# Editing a minibinder against a Sphingomonas monooxygenase

The target is antibiotic biosynthesis monooxygenase from Sphingomonas.

Target sequence: MDGARFLRIGGRFMPRHRGGQVMLIVTGAVIAAPDTVDTIVAEAARHVAQSRTERGCIAHAWHRDPDDPLRIVFLERWTDMAALRTHFAHPGSARFMTTMRGHAQAIEPIEIFEAMPVAP

Starting binder: MKKFYVKGKELKVTKITVDGKEYKLVGVVEEDKVVTLYFIDENGKYWPAFAPAKDADKSLRKFDGMPLFEIEEEEVKEALQ

Predicted structure:
């Protein structure tokens, strides 16, 4: 385990939550190498496109970090934990993780936050 | 020696290795078509993984990045009660 690269949400995973008003925000990133970044970006695009079709996906996107062109960041919003568990179990998610482990120099731990929209 | 079951079938995969680190299965929660698999690592930290219920063994053997985030022991105990 590379402790310097981990961001953890100990105690934030709530398997029984039925949040009609609560959504989930998911963040993550992978660190590519110069010779693997194109492969990683192609799989990120495929994974994001697939994720956007899944029930409960409010948003899913990838971006290059403007301060590190090898760092590919992900930002996601999901309606509830059941949708997110289904997403994590999806064969497309397994394919995504297999590709990242085979090509990334590092995979930053994902973080999951419960969030409520606030009115201005 | 604890055995785990999904859809009435014994799970054959009870340990996985990710980035050279070993994770041992300590619990299983099946909900509809998804199974949540709870692992403990060598440092006593807990990690969930997720798989389709119908092919949990196969998915775990092929999905070497499944433990993506740590959870608290309390959450595991609540899930497995």
């Amino acid at each position: 385990m590379d402790g310097a690269r981990f961001l953890r949400i100990g105690g934030r995973f709530m398997p029984r939550h039925r949040g009609g008003q609560v959504m989930l925000i998911v963040t993550g990133a992978v660190i590519a190498a110069p010779d693997t970044v194109d492969t990683i970006v192609a799989e990120a695009a495929r994974h994001v496109a697939q994720s956007r079709t899944e029930r409960g996906c409010i948003a899913h996107a990838w971006h290059r970090d403007p301060d590190d062109p090898l760092r590919i960041v992900f930002l996601e919003r999901w309606t509830d934990m059941a949708a997110l568990r289904t997403h994590f179990a999806h064969p497309g998610s397994a394919r995504f993780m297999t590709t990242m482990r085979g090509h990334a120099q590092a995979i930053e731990p994902i973080e999951i936050f419960e969030a409520m929209p606030v009115a201005p | 020696m604890k055995k785990f079951y999904v859809k009435g079938k014994e799970l054959k995969v009870t340990k996985i290795t990710v980035d050279g680190k070993e994770y041992k299965l300590v619990g299983v929660v099946e909900e509809d078509k998804v199974v949540t698999l709870y692992f403990i690592d060598e440092n006593g930290k807990y990690w969930p993984a997720f798989a389709p219920a119908k092919d949990a063994d196969k998915s775990l053997r092929k999905f070497d990045g499944m433990p993506l985030f740590e959870i608290e022991e309390e959450e595991v105990k609540e899930a497995l009660q």

All structures and binding effects here are computed predictions rather than laboratory measurements.

## Strand 4 and the loop after helix 1

Problem. Trial 1 makes P48K+F63Y in the starting binder. Is it worth it?

Solution. Probably, yes: a gain in binding is predicted. Neither position 48 in strand 4 nor position 63 in the loop touches the target steadily, before or after. The binder shifts, and its P67 replaces its L68 against target M97, but the contacts do not explain the gain. This design becomes the current lead.

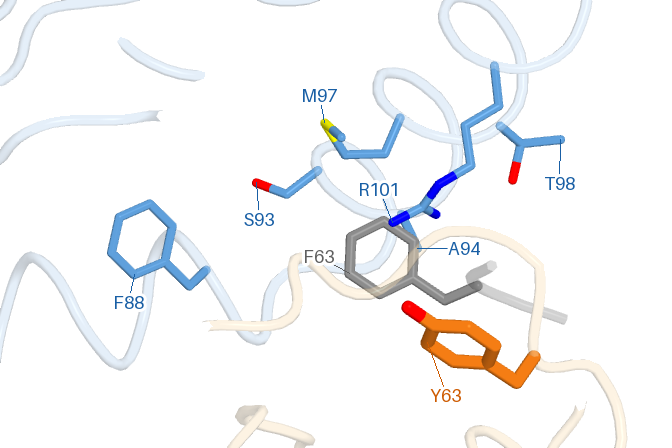
F63Y near target F88, S93, A94, M97, T98 and R101, with the old side chain gray, the new one orange and target residues blue. Throughout, dashed lines are the polar contacts of just the one model drawn; the text counts only contacts that most of the models share.

Problem. Trial 2 applies F50L+L68N. Does this weaken or strengthen the binder's grip?

Solution. It weakens the predicted grip greatly, leaving no reliable pose. In the current lead, F50 on strand 4 rests against target R85, F88 and A89, while loop residue L68 only grazes target R101. Leucine may be too small to replace the ring, though L68N could also contribute. Both edits are dropped.

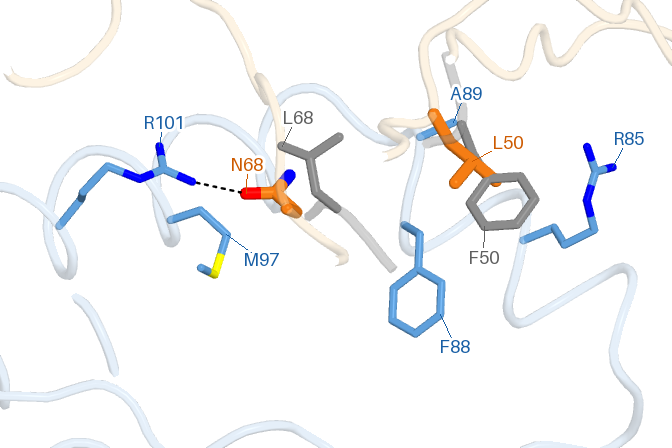
F50L+L68N with target R85, F88, A89, M97 and R101.

Problem. Is binding lost with Y63F, in trial 3?

Solution. No, predicted binding is about the same. Neither ring makes steady contact with the target, so the hydroxyl seems unimportant here. This variant is the starting binder with P48K alone, which points to P48K as the source of the earlier gain. The current lead keeps Y63.

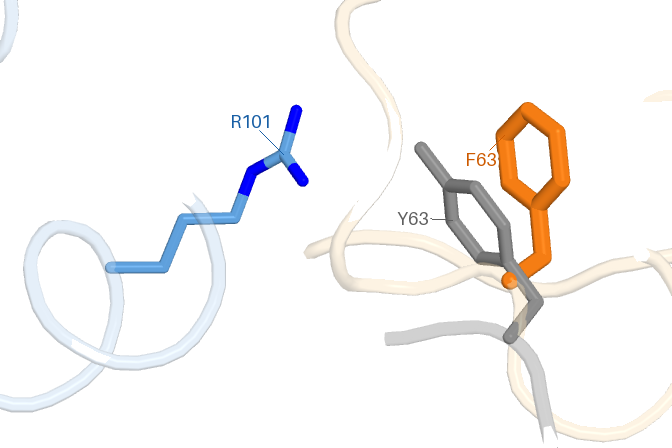
Y63F with target R101.

Problem. Trial 4 puts F69E in the binder's loop. Is the edit worth making?

Solution. Probably not; binding is predicted to fall sharply, and the pose becomes uncertain. F69 lies against target F88 and I110. Glutamate removes the ring and offers a charge to this hydrophobic patch, where it would probably shed water without finding a partner. F69 stays.

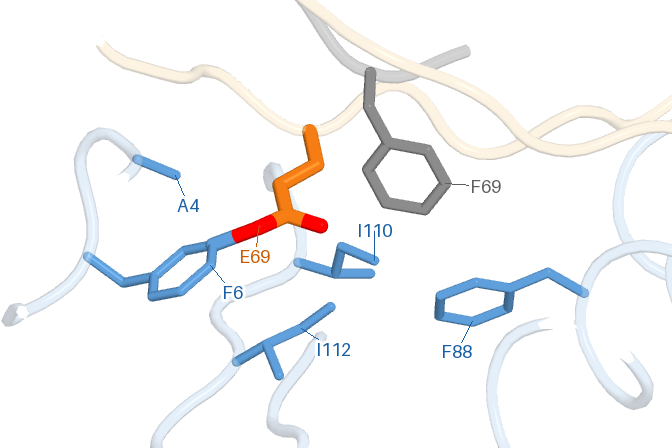
F69E with target A4, F6, F88, I110 and I112.

## The strands facing target R85 and R101

Problem. Does V18T+E31L+L68V, in trial 5, loosen or tighten the hold on the target?

Solution. It loosens the predicted hold. On strand 1, V18 packs against target R101, and threonine makes a hydrogen bond there instead. On strand 2, E31L removes a salt bridge to target R85. V68 lacks even the light touch of L68 on R101, and binder P52 leaves target A89. The new hydrogen bond may not repay these losses, but no edit can be singled out, and none is kept.

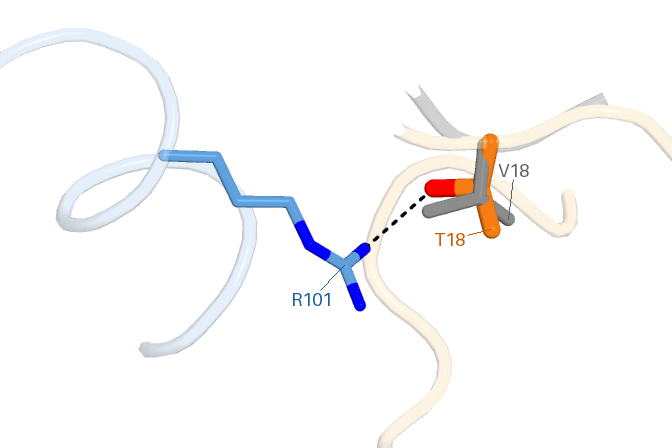
V18T with target R101.

Problem. Does trial 6, E31S+F50L+L68Y, cost binding?

Solution. Yes, predicted binding declines steeply, with no dependable pose. Serine cannot form E31's salt bridge to target R85, leucine lacks the ring that F50 lays on target R85, F88 and A89, and tyrosine adds bulk where L68 brushes R101. F50L is shared with trial 2, which casts suspicion on it, although position 68 changes both times. The current lead stands.

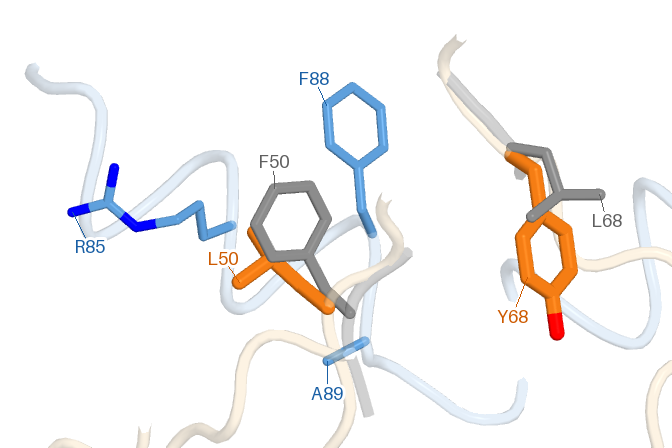
F50L+L68Y laid onto the earlier design's pose, with target R85, F88 and A89.

## Helix 1 and the surroundings of target R101

Problem. Is S59L, in trial 7, worthwhile for the binder?

Solution. Probably, yes: stronger binding is predicted. Neither residue at this helix 1 position contacts the target steadily. Elsewhere, binder P67 gains contact with target S93, and binder D64 loses a backbone hydrogen bond to target R101. Leucine generally suits a helix better than serine and may steady this one, but the contacts give no clear reason. This is now the current lead.

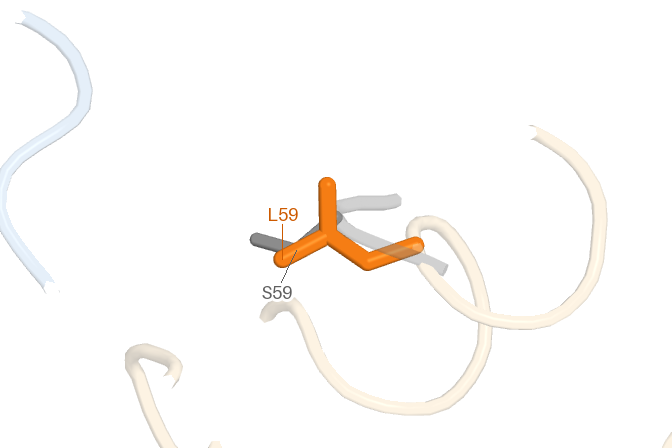
S59L, with no target residue close enough to be drawn.

Problem. Trial 8 makes D19N. Does the grip weaken or strengthen?

Solution. It weakens greatly in the prediction. Binder loop residue D19 forms a salt bridge with target R101, whereas N19 hardly reaches it. Binder P67 also loses target S93. Asparagine is nearly the same size as aspartate but neutral, so the negative charge appears to be what matters. D19 stays.

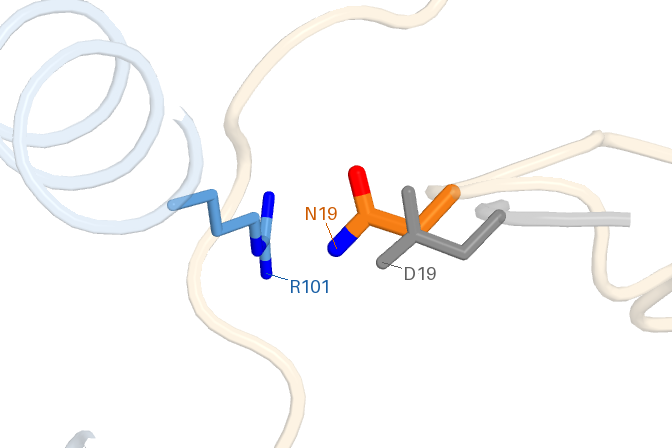
D19N with target R101.

Problem. Is binding lost with V18H+M66E+F69Y, in trial 9?

Solution. Yes, a large decline is predicted, and no pose is reliable. In the current lead, V18 only skims target R101, and loop residue M66 skims target A94. Both become more polar, while F69Y adds a hydroxyl to the ring against target F88 and I110. Polarity on that patch may be costly, as trial 4 suggests, but the effects cannot be separated. All three edits are discarded.

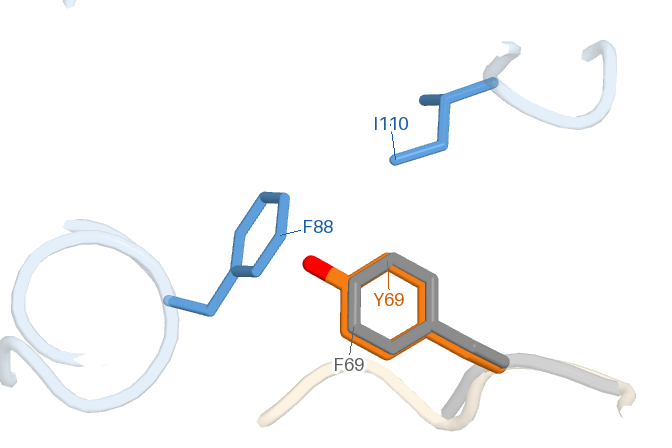
F69Y laid onto the earlier design's pose, with target F88 and I110.

Problem. Is D19T+F50M+Y63E, in trial 10, worth adopting?

Solution. Probably not; predicted binding drops a long way, and the binder's placement is uncertain. Threonine removes the charge that D19 pairs with target R101. Flexible methionine replaces the flat F50 ring on target R85, F88 and A89, and glutamate replaces Y63, which just touches R101. Trial 8 suggests that losing D19's charge could be enough by itself. The current lead is unchanged.

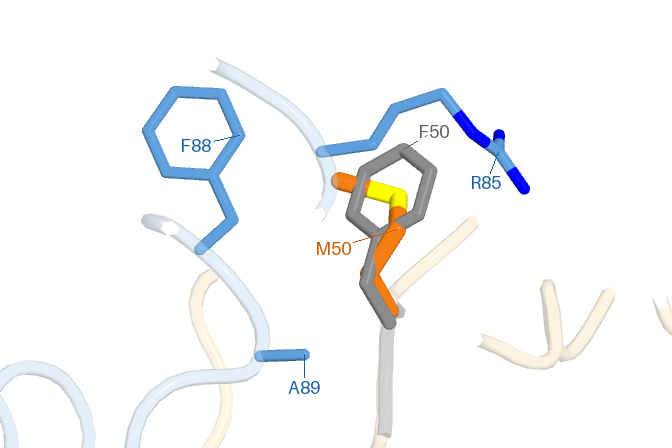
F50M with target R85, F88 and A89.

## Helix 1 and the loop along target A94 and T98

Problem. Does A56P+M66L, in trial 11, weaken or strengthen the grip?

Solution. It strengthens the predicted grip. Position 56 in helix 1 makes no steady contact with either residue. M66 only grazes target A94, whereas L66 makes a backbone hydrogen bond to target R101. Binder V18 now packs against R101, and binder L59 against target P91 and A94. Since the new bond uses the backbone, the edits may work by reseating the helix and loop. They enter the current lead together, with their separate effects unknown.

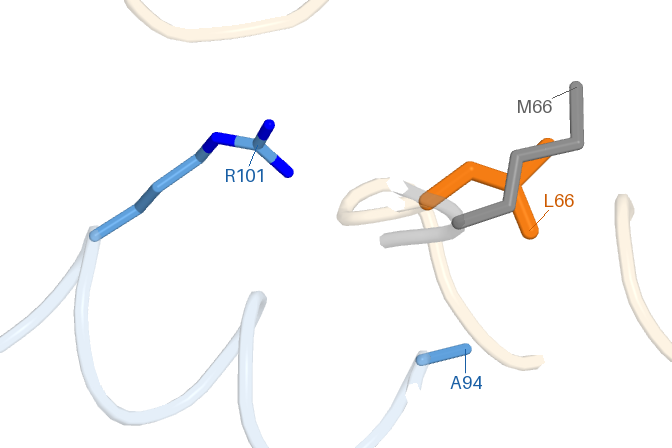
M66L with target A94 and R101.

Problem. Does trial 12, K7N+R61K+D64P, give up any binding?

Solution. No, binding is predicted to improve. Loop position 7 and helix position 61 have no steady target contact, before or after. D64 lightly touches target T98 and R101, and P64 brushes only T98. Binder D19 regains its salt bridge to R101, and binder L66 settles against target A94. Meanwhile, binder E31, P52 and P67 lose their contacts with target R85, A89 and S93, respectively. Proline may stiffen the loop usefully, but it is not tested alone. All three edits join the current lead.

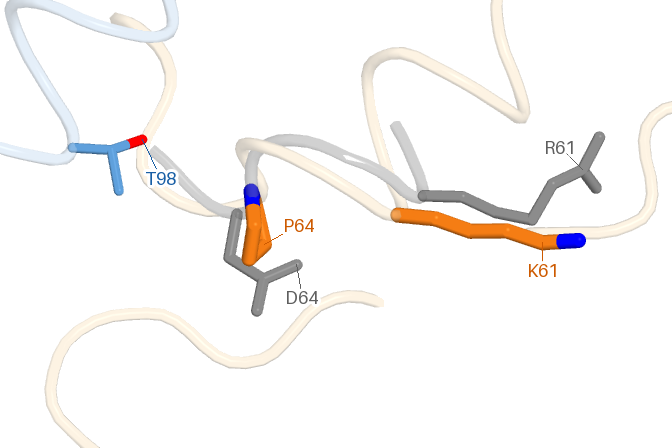
D64P+R61K with target T98.

Problem. Trial 13 makes L59Y+G65N+P67M. Does it pay off?

Solution. Probably not; a large fall in binding is predicted. L59 rests on target P91 and A94, while Y59 lies against A89, H90 and P91 and hydrogen-bonds to the A89 backbone. M67 keeps P67's contact with target M97 and adds F88 and I110. Binder E31 and V34 also gain contact with target R85, and binder Y63 trades target R95 for P91.

However, G65 makes backbone hydrogen bonds to target T98 and R101, including one to T98's own backbone, whereas N65 merely leans on R101. Binder L66 also leaves target A94. The added packing may not compensate for an unseated loop. None of the edits is kept.

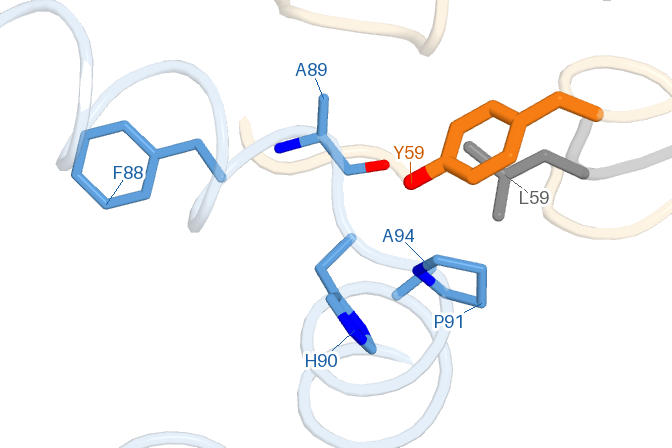
L59Y with target F88, A89, H90, P91 and A94.

Problem. Does D19N+F50W+L66R, in trial 14, loosen or tighten the hold?

Solution. It greatly loosens the predicted hold, and no convincing pose remains. D19N again removes the charge facing target R101. Tryptophan may crowd F50's place on target R85, F88 and A89. L66 packs on target A94 and bonds to R101 through its backbone, so arginine there brings like charges close. Because D19N is so costly alone, this says little about the other edits. The current lead stands.

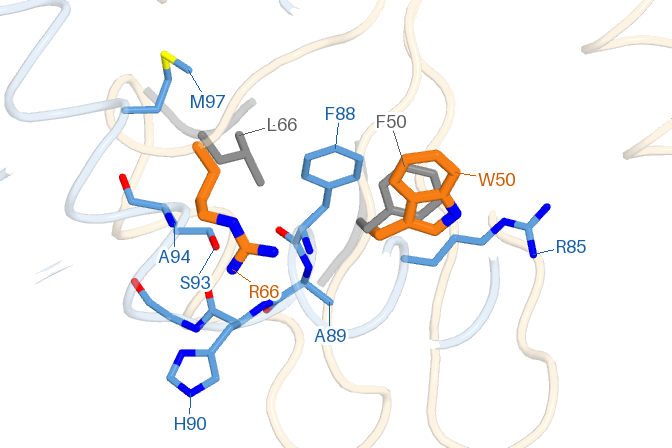
F50W+L66R laid onto the earlier design's pose, with target R85, F88, A89, H90, P91, S93, A94 and M97.

Problem. Is binding lost with G65A, in trial 15?

Solution. Yes, predicted binding declines. Alanine packs against target R101 but lacks glycine's backbone hydrogen bonds to T98 and R101, and binder L66 loses target A94. Asparagine shows the same pattern in trial 13. Even a methyl group seems to prevent the close approach or backbone shape that glycine allows. G65 stays.

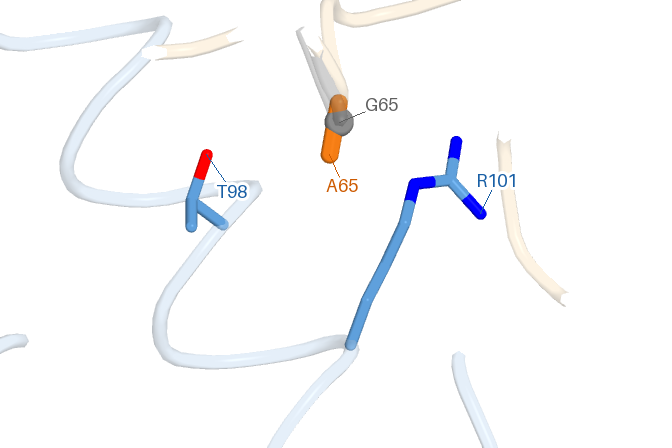
G65A with target T98 and R101.

Problem. Is Y63N+G65A+L68E, in trial 16, worth making?

Solution. Probably not; binding is predicted to fall steeply, with no trustworthy pose. By now Y63 lies across target A94, R95 and T98, a surface that asparagine is probably too small to cover. G65A again threatens the backbone bonds to T98 and R101, and glutamate replaces L68, which only brushes R101. The loss is larger than with G65A alone, suggesting that one or both of the other edits add to it. They are all dropped.

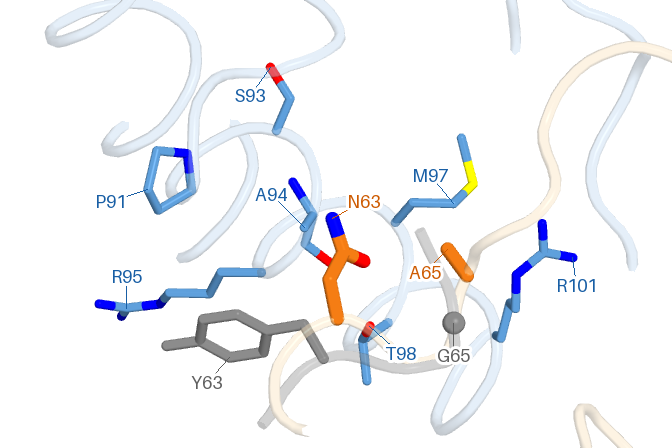
Y63N+G65A laid onto the earlier design's pose, with target P91, S93, A94, R95, M97, T98 and R101.

## The whole interface

The best design comes from trial 12 and carries K7N+P48K+A56P+S59L+R61K+F63Y+D64P+M66L. Its predicted binding is far better than the starting binder's, and its interface is modelled with confidence.

Final binder: MKKFYVNGKELKVTKITVDGKEYKLVGVVEEDKVVTLYFIDENGKYWKAFAPAKDPDKLLKKYPGLPLFEIEEEEVKEALQ

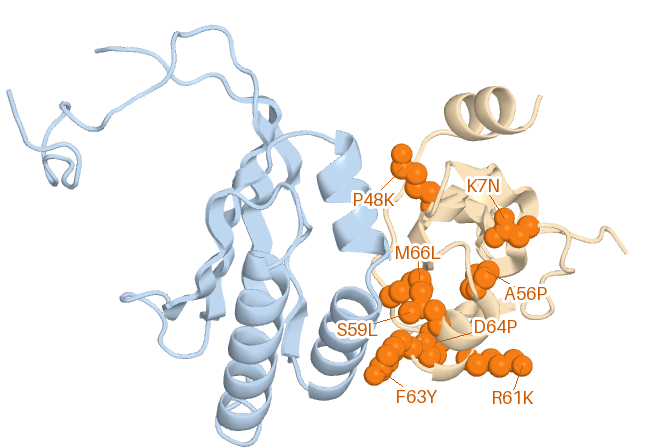
The final complex, with the target pale blue, the binder pale orange and side chains that differ from the start as orange spheres.

The predictions favor a binder that holds target R101 from several directions: an acidic side chain at position 19, packing from V18, and backbone hydrogen bonds from G65 and L66. Glycine suits position 65, where it also bonds to target T98.

They also favor phenylalanine at binder position 69, against target F88 and I110, and at position 50, against target R85, F88 and A89, although F50 is never changed alone. Largely nonpolar contacts complete the interface: binder V34 on target T86 and A89, L59 on P91 and A94, Y63 on A94, R95 and T98, L66 on A94, and P67 on M97. The salt bridge from binder E31 to target R85 appears dispensable, and positions without steady contact can still matter.

The predictions argue against neutralizing D19, putting a charge in place of F69, or adding a side chain at position 65, even when it offers new packing.